Q: What is the target, and where does the binder sit? These are the starting sequences.

Target: MWIPFISKKKPIDNQEHAPDRQSRKQCWEKRDEFFSCLDKINILNSLDPNNSKIIKSNCSKEKSEFEQNCATSWISYFQEKRIAEYKRSLVMKESEESLKKK

Minibinder, 81 residues: QSRLEELMLEYKDVFGLEEMDMFLNLAEDELAKRGLEGIASDEQIREILKEVIRQGMKEAKEAGMSDEEYAKVERKIEANQ

Co-folded model of the target and the binder:
């Protein structure tokens, strides 16, 4: 979706009246830490049961903190989004390669 | 976590993460202004989300958002009522 005014959003400087914003910031930071751990062990599909053991062995702390700081629906959403974005990048790369073969 | 965040995810098929974060921030500000932080019903939250999204779409259309994209968002708002 293209929404040109989005980049003009001004963050709110006053944090004492927005506890949900603080909690959301923490969720996103723990998400980033978990996804960075997955990147280190080359795991894309964190929802694949075949990857559960390696994730538990290498990223259990990061996974636990992510899941403790984010709502269940957002935990699923972020992981599905990461997988979908990777798949989309593969499709774009394949299209670009086809155009170059002319 | 919060009902606001859960209800915002109903829009994931029309908005990306950056747009949803912006609307969450705007809706949180509106809840605070109305004294509804932590006590708003699902119906109140849906109404506030609708209000902030519609204002944002009005601004986006003025900034060049296509009629098709605008209509897609409006259809989603009506579906989520």
């Amino acid at each position: 979706m293209w929404i040109p005014f989005i980049s003009k959003k001004k963050p709110i400087d006053n944090q004492e009246h927005a506890p949900d914003r603080q909690s959301r910031k923490q969720c996103w930071e723990k998400r980033d830490e978990f996804f960075s751990c997955l990147d280190k062990i080359n795991i894309l599909n964190s929802l694949d049961p075949n990857n559960s053991k390696i994730i538990k062995s290498n990223c259990s702390k990061e996974k636990s903190e992510f899941e403790q700081n984010c709502a269940t629906s957002w935990i699923s959403y972020f992981q599905e989004k990461r997988i979908a974005e990777y798949k989309r990048s593969l499709v774009m790369k394949e299209s670009e390669e086809s155009l170059k073969k002319k | 976590q919060s009902r606001l965040e859960e209800l915002m995810l109903e829009y994931k098929d029309v908005f990306g993460l950056e747009e949803m974060d912006m609307f969450l921030n705007l809706a949180e500000d509106e809840l605070a202004k109305r004294g509804l932080e932590g006590i708003a019903s699902d119906e109140q939250i849906r109404e506030i989300l609708k209000e902030v999204i519609r204002q944002g779409m009005k601004e986006a259309k003025e900034a060049g958002m296509s009629d098709e994209e605008y209509a897609k968002v409006e259809r989603k708002i009506e579906a989520n009522q």

A: The target is cytochrome c oxidase assembly factor 6 from Hanseniaspora, or possibly one domain of it. Its site includes helices bearing aromatic W28, W74, Y77 and F78 and positively charged R21, R24 and R31, along with an N-terminal loop. Every structure and binding outcome here is a computed prediction, not a measurement.

Q: What happens to binding if we give the binder F15→L, L17→T, E37→S and E69→K?

A: Predicted binding is roughly unchanged, so the starting design remains our reference, the best so far. Binder L17 lies against target W28, W74 and F78. Threonine keeps only F78 but hydrogen-bonds to target Y77 and K81, while L15 loses the phenylalanine's contacts with target M1 and I3. Polar gains may offset lost packing.

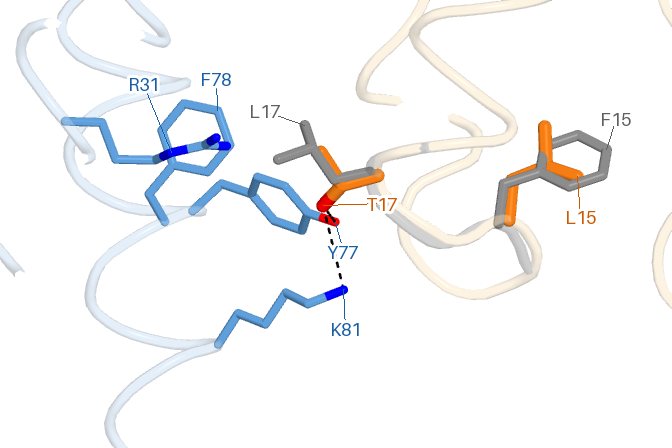
L17→T and F15→L near target Y77, F78 and K81, with the old binder laid onto the new pose, old side chains gray, new ones orange and target residues blue. In every panel, a dashed line is a polar contact in that particular model; the discussion ignores those that don't recur across predictions.

Q: Does L24→V weaken or strengthen the binder's grip?

A: It weakens the predicted grip. Valine still meets target R24, but being shorter, it may fill the space less well. Binder Q1 also loses contact with target S23 and A71.

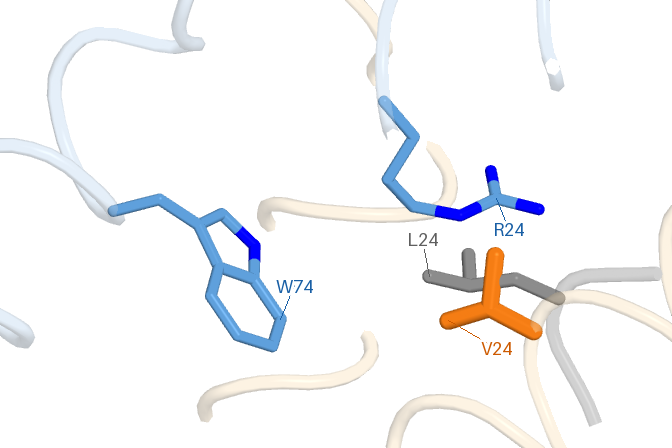
L24→V beside target R24 and W74.

Q: In the model, do L17→F and L24→M tighten or loosen the complex?

A: They tighten the modelled complex, and this candidate becomes the reference. Both sit in the binder's second helix. F17 rests against target W28, R31 and F78, while M24 reaches beyond target R24 to W28 and W74. Binder D21 gains a hydrogen bond to target W28. A broad ring and a flexible chain plausibly cover this aromatic surface better, though neither mutation can be credited alone.

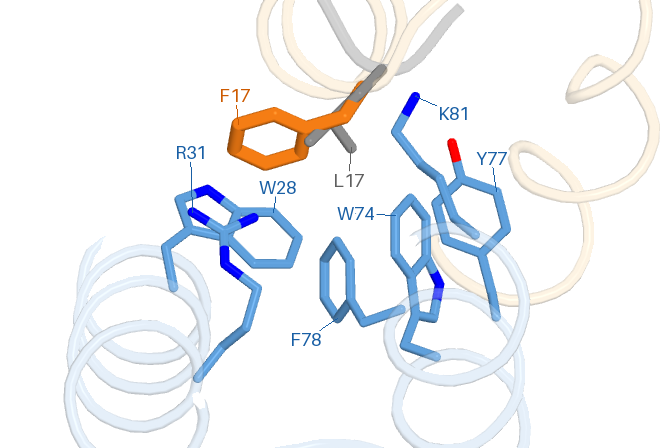
L17→F among target W28, R31, W74 and F78.

Q: I'm deciding whether to order D21→L with G56→Y. Does it bind better or worse than the reference?

A: Far worse in the prediction, with no reliable bound arrangement. Leucine cannot reproduce D21's hydrogen bond to target W28, and tyrosine adds bulk at a third-helix position that has no steady target contact in the reference. Either could be responsible.

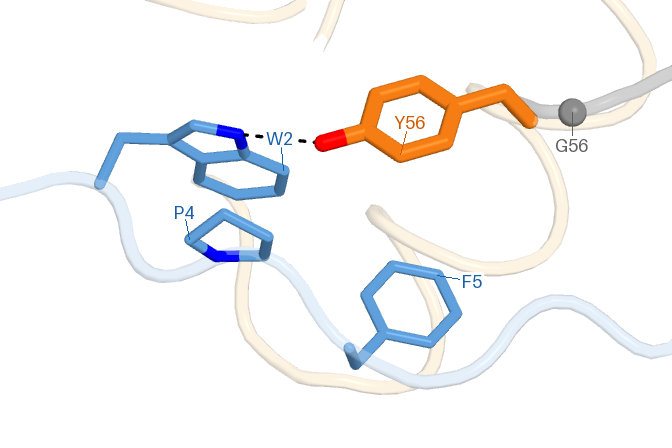
G56→Y near target W2, P4 and F5.

Q: What happens to binding if we go with E5→A?

A: Predicted binding improves, and the reference takes on A5. This first-helix position gives up a salt bridge to target R24 but keeps its packing and backbone hydrogen bond with target W74, and the binder shifts. A small, helix-favoring side chain may let it settle more comfortably.

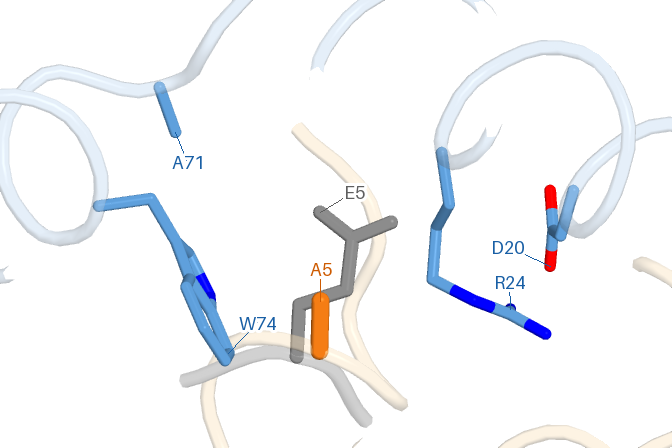
E5→A beside target R24 and W74.

Q: Do L9→V and A32→L weaken or strengthen the grip?

A: Neither; the predicted grip is essentially unchanged, so the reference stands. V9 keeps target W74 and Y77 but loses S73, while L32 picks up target A18. The binder shifts, making some hydrogen bonds and losing another, perhaps an even trade.

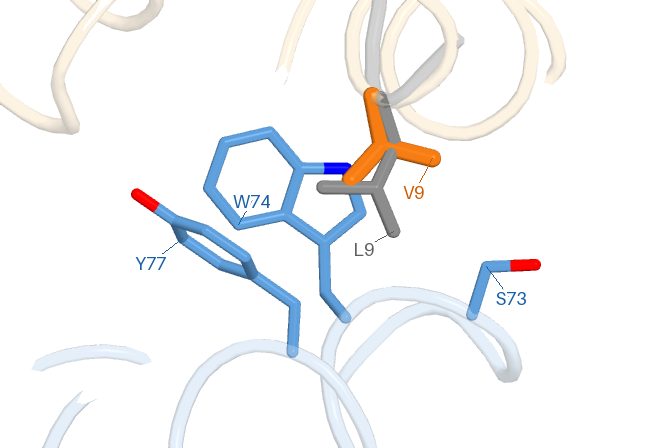
L9→V near target S73, W74 and Y77, with the old binder laid onto the new pose.

Q: Does E69→L tighten or loosen the modelled complex?

A: Neither; it is predicted to hold about as well, and the mutation is left behind. E69, in the binder's fourth helix, only grazes target W2, and leucine finds no lasting contact.

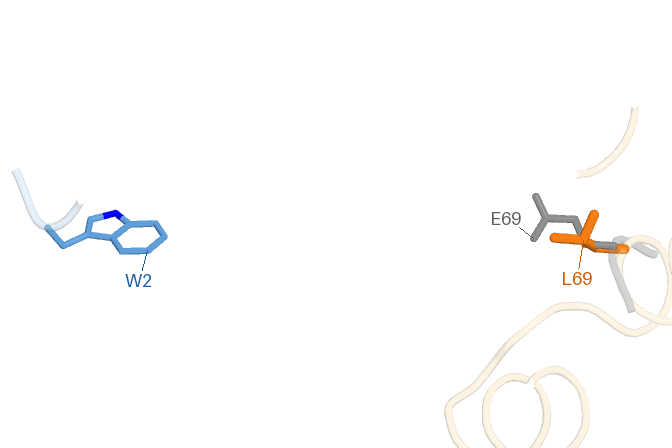
E69→L near target W2.

Q: I'm considering a candidate with A5→E, F17→L, M20→K and M24→L. Better or worse?

A: Far worse; predicted binding drops, and no dependable placement emerges. Three mutations undo the earlier gains. The other puts a charge where binder M20 lies against target W74 and Y77. Since M20→K is the only difference from the starting design, burying lysine there is probably costly.

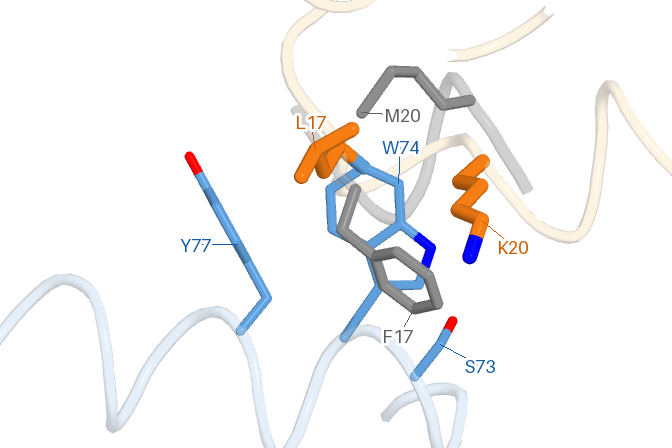
F17→L and M20→K with target S73, W74 and Y77, the old binder laid onto the new pose.

Q: What happens with E6→L?

A: Little changes in predicted binding, and the reference keeps E6. Its hydrogen bond to target S73 gives way to faint contacts with target A71, S73 and W74, suggesting that bond is dispensable.

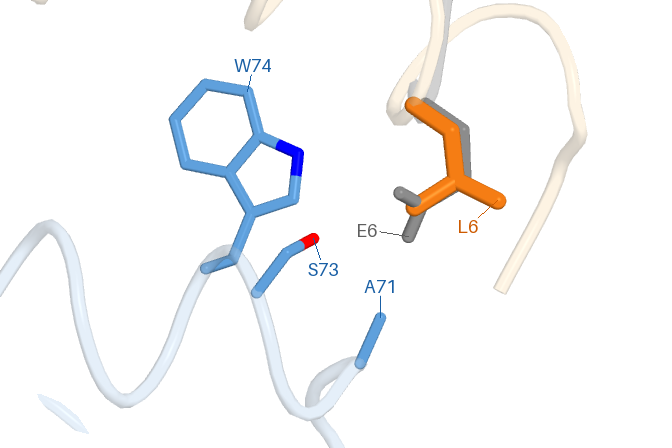
E6→L beside target A71, S73 and W74.

Q: Does L4→Q weaken or strengthen the grip?

A: It greatly weakens the predicted grip and leaves the binder's position uncertain. L4 only brushes target R24, so contacts don't explain this. Leucine may help hold the binder's first helix in place.

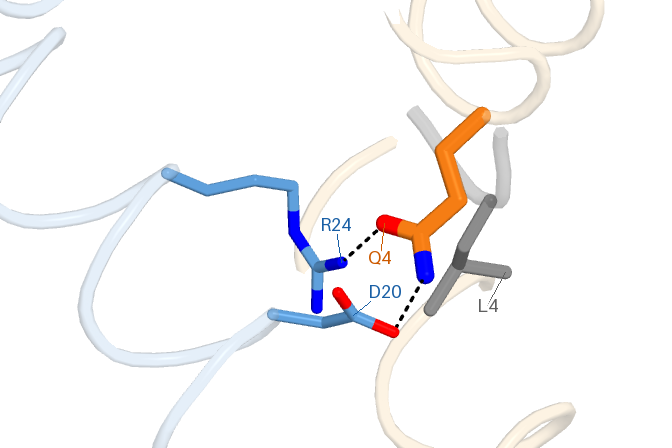
L4→Q near target D20 and R24.

Q: Do Q1→H, D21→F, E37→I and A63→F tighten or loosen the complex?

A: They loosen it sharply in the model, leaving no trustworthy structure. In the reference, binder D21 hydrogen-bonds to target W28 and binder E37 leans on target H17, while the other two contribute little contact. Losing the aspartate is again a suspect, but it isn't isolated.

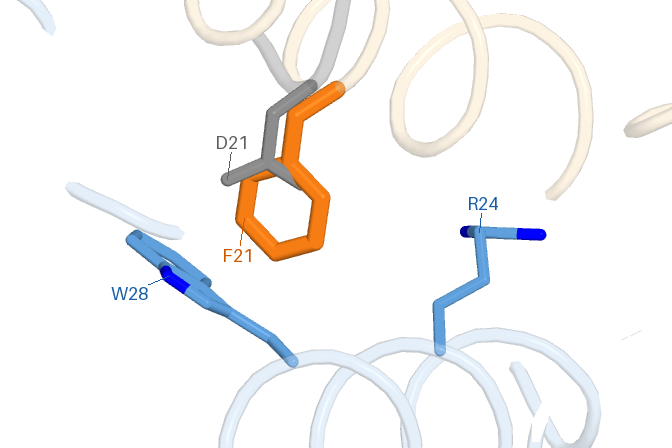
D21→F beside target R24 and W28.

Q: If I order S2→D with D21→Y, should I expect better or worse binding?

A: Predicted binding is far worse. Binder D2 gains a salt bridge to target R24 but sits near the like-charged target D20. Y21 touches target W28 without the aspartate's hydrogen bond. The binder shifts, and its N25 loses a hydrogen bond to target R24. Repulsion and lost polar contacts may both contribute.

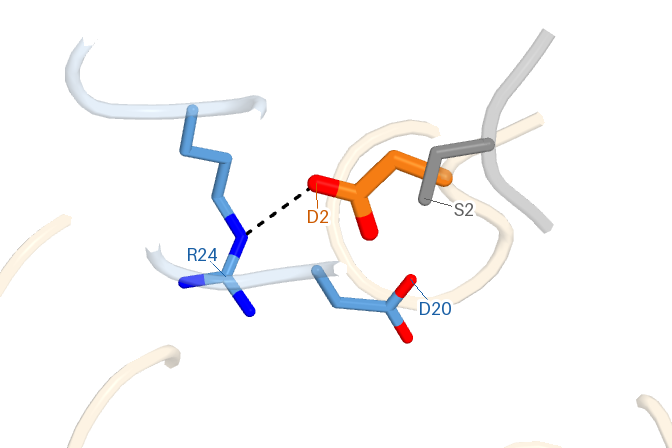
S2→D near target D20 and R24.

Q: What happens if we go with F17→K and M65→K?

A: Predicted binding gets much weaker, with no convincing docked structure. Binder F17 nestles among target W28, R31, W74 and F78, whereas M65 only skims target W2. Swapping that ring for a positive charge beside an arginine seems the likelier cause.

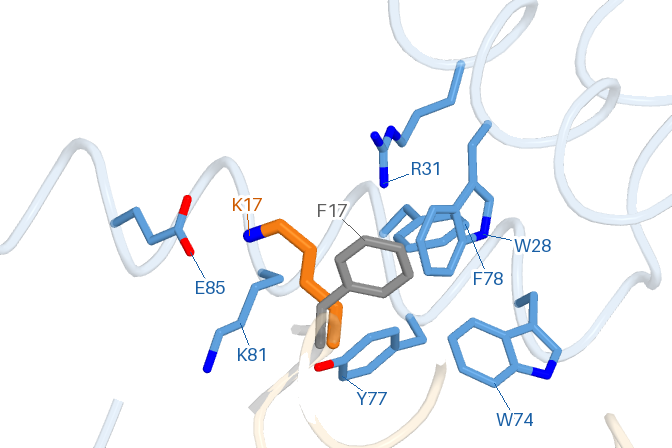
F17→K among target W28, R31, W74 and F78.

Q: Do F17→A and M57→I weaken or strengthen the grip?

A: They weaken it greatly in the prediction. A17 scarcely reaches the aromatic patch, and I57 loses the methionine's contact with target W2. The binder shifts, and target W28 loses its hydrogen bond with binder D21 and its packing with M24. Bulk at position 17 may support those neighbors, though two mutations blur the cause.

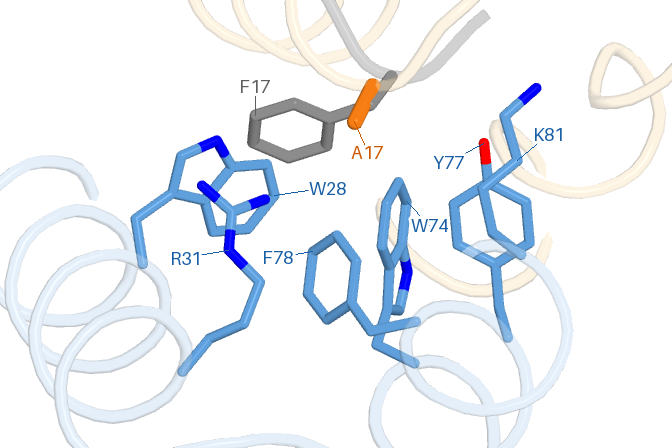
F17→A among target W28, R31, Y77 and F78.

Q: In the model, does E18→I tighten or loosen the complex?

A: It loosens the modelled complex severely, and the placement becomes unreliable. Binder E18 has no steady target contact in the reference, so the contacts offer no explanation.

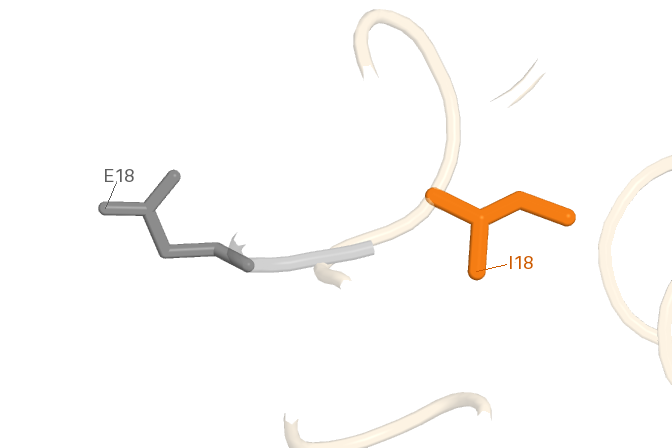
E18→I, with the old binder laid onto the new pose.

Q: I'm weighing a candidate with F15→L, E37→S, E69→R and E74→M. Does it bind better or worse?

A: Better; predicted binding improves, and all four enter the reference. S37 gives up contact with target H17, R69 brushes target F5, and binder L15 and M74 make no lasting target contact. However, the binder shifts, bringing its N25 against target P11 and its M65 against target F5. The benefit may be indirect, and no single mutation can claim it.

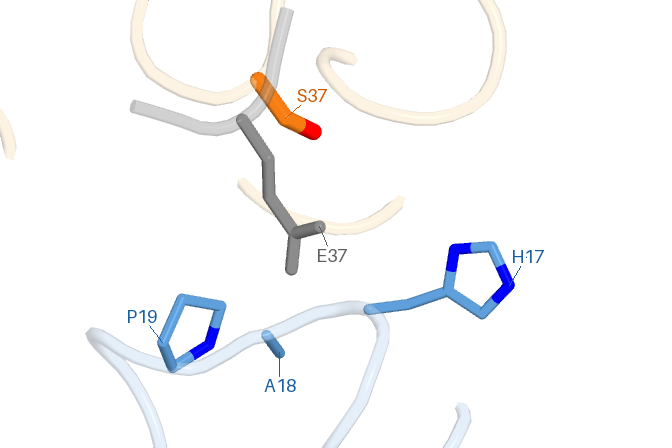
E37→S near target H17, A18 and P19.

Q: What happens with E18→S and M24→G?

A: Predicted binding gets far weaker, with no clear bound position. In the current reference, binder E18 meets target M1 and I3, and M24 spans target R24, W28 and W74. Glycine removes that side chain and may destabilize the helix, though the serine could also contribute.

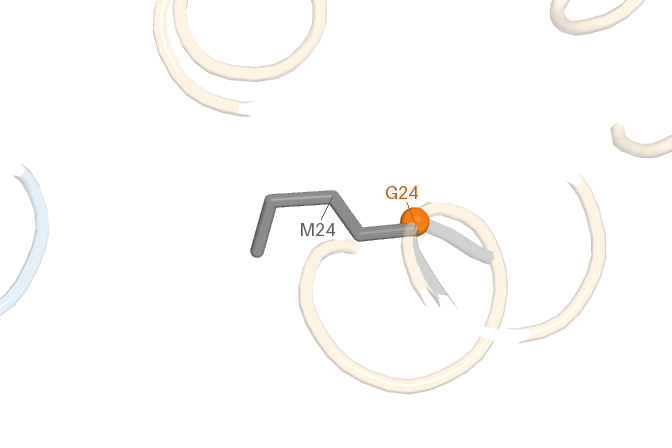
M24→G, with the old binder laid onto the new pose.

Q: Does M24→I weaken or strengthen the grip?

A: Neither; the predicted grip is about the same, and M24 stays. Isoleucine keeps target R24 and W74 but loses W28, so reaching W28 from here appears optional. Valine is similarly branched, which hints that its earlier setback reflects size, albeit in a different reference.

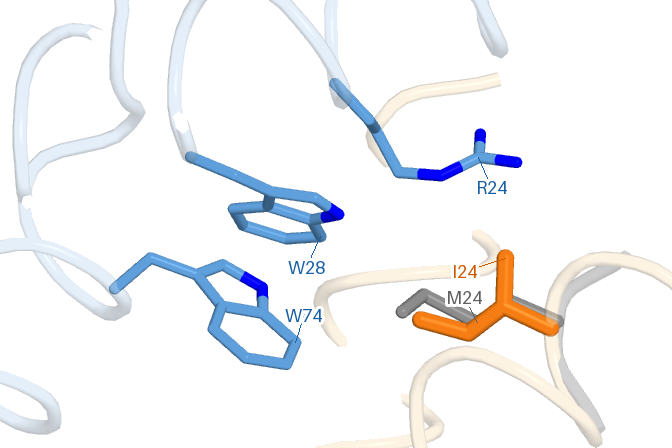
M24→I beside target R24, W28 and W74.

Q: Do Q1→K and M20→N tighten or loosen the complex?

A: They loosen it drastically in the model, which cannot place the binder with confidence. In the reference, Q1 hydrogen-bonds to the backbone of target N69 and touches target C70 and A71, while M20 covers target W74 and Y77. A polar residue probably suits those rings poorly, as with M20→K, but Q1→K may share the blame.

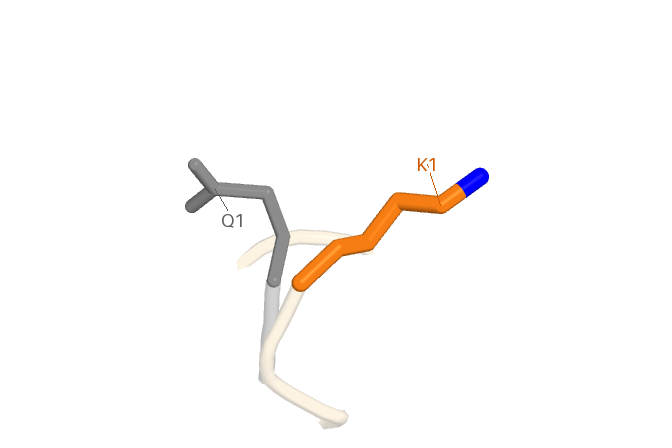
Q1→K, with the old binder laid onto the new pose.

Q: Which design comes out best overall?

A: The one carrying E5→A, F15→L, L17→F, L24→M, E37→S, E69→R and E74→M. It is predicted to bind far better than the start, with a confidently modelled interface.

Its sequence is: QSRLAELMLEYKDVLGFEEMDMFMNLAEDELAKRGLSGIASDEQIREILKEVIRQGMKEAKEAGMSDERYAKVMRKIEANQ

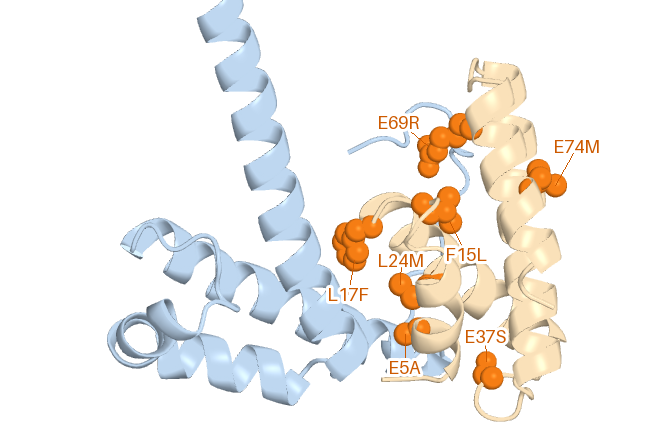
The final complex, with the target pale blue, the binder pale orange and side chains that differ from the start as orange spheres.

Q: What does this target want from a binder?

A: The predictions favor substantial hydrophobic side chains over target W28, W74, Y77 and F78. The binder's second helix supplies phenylalanine at 17, methionine at 20, and methionine or isoleucine at 24. Its first helix adds a small alanine at 5 and leucine or valine at 9.

Beside that patch, the favored design is polar. Binder D21 hydrogen-bonds to target W28, while binder N25, E28 and D29 engage the target's R21 and R24 region through hydrogen bonds and salt bridges, although these three are never varied.

The predictions argue against lysine or alanine at binder position 17, polar residues at 20, bulky replacements for D21, and valine or glycine at 24, with much of that evidence coming from combined mutations. They also favor keeping binder L4 and E18, where single mutations are very costly despite little direct contact at the time.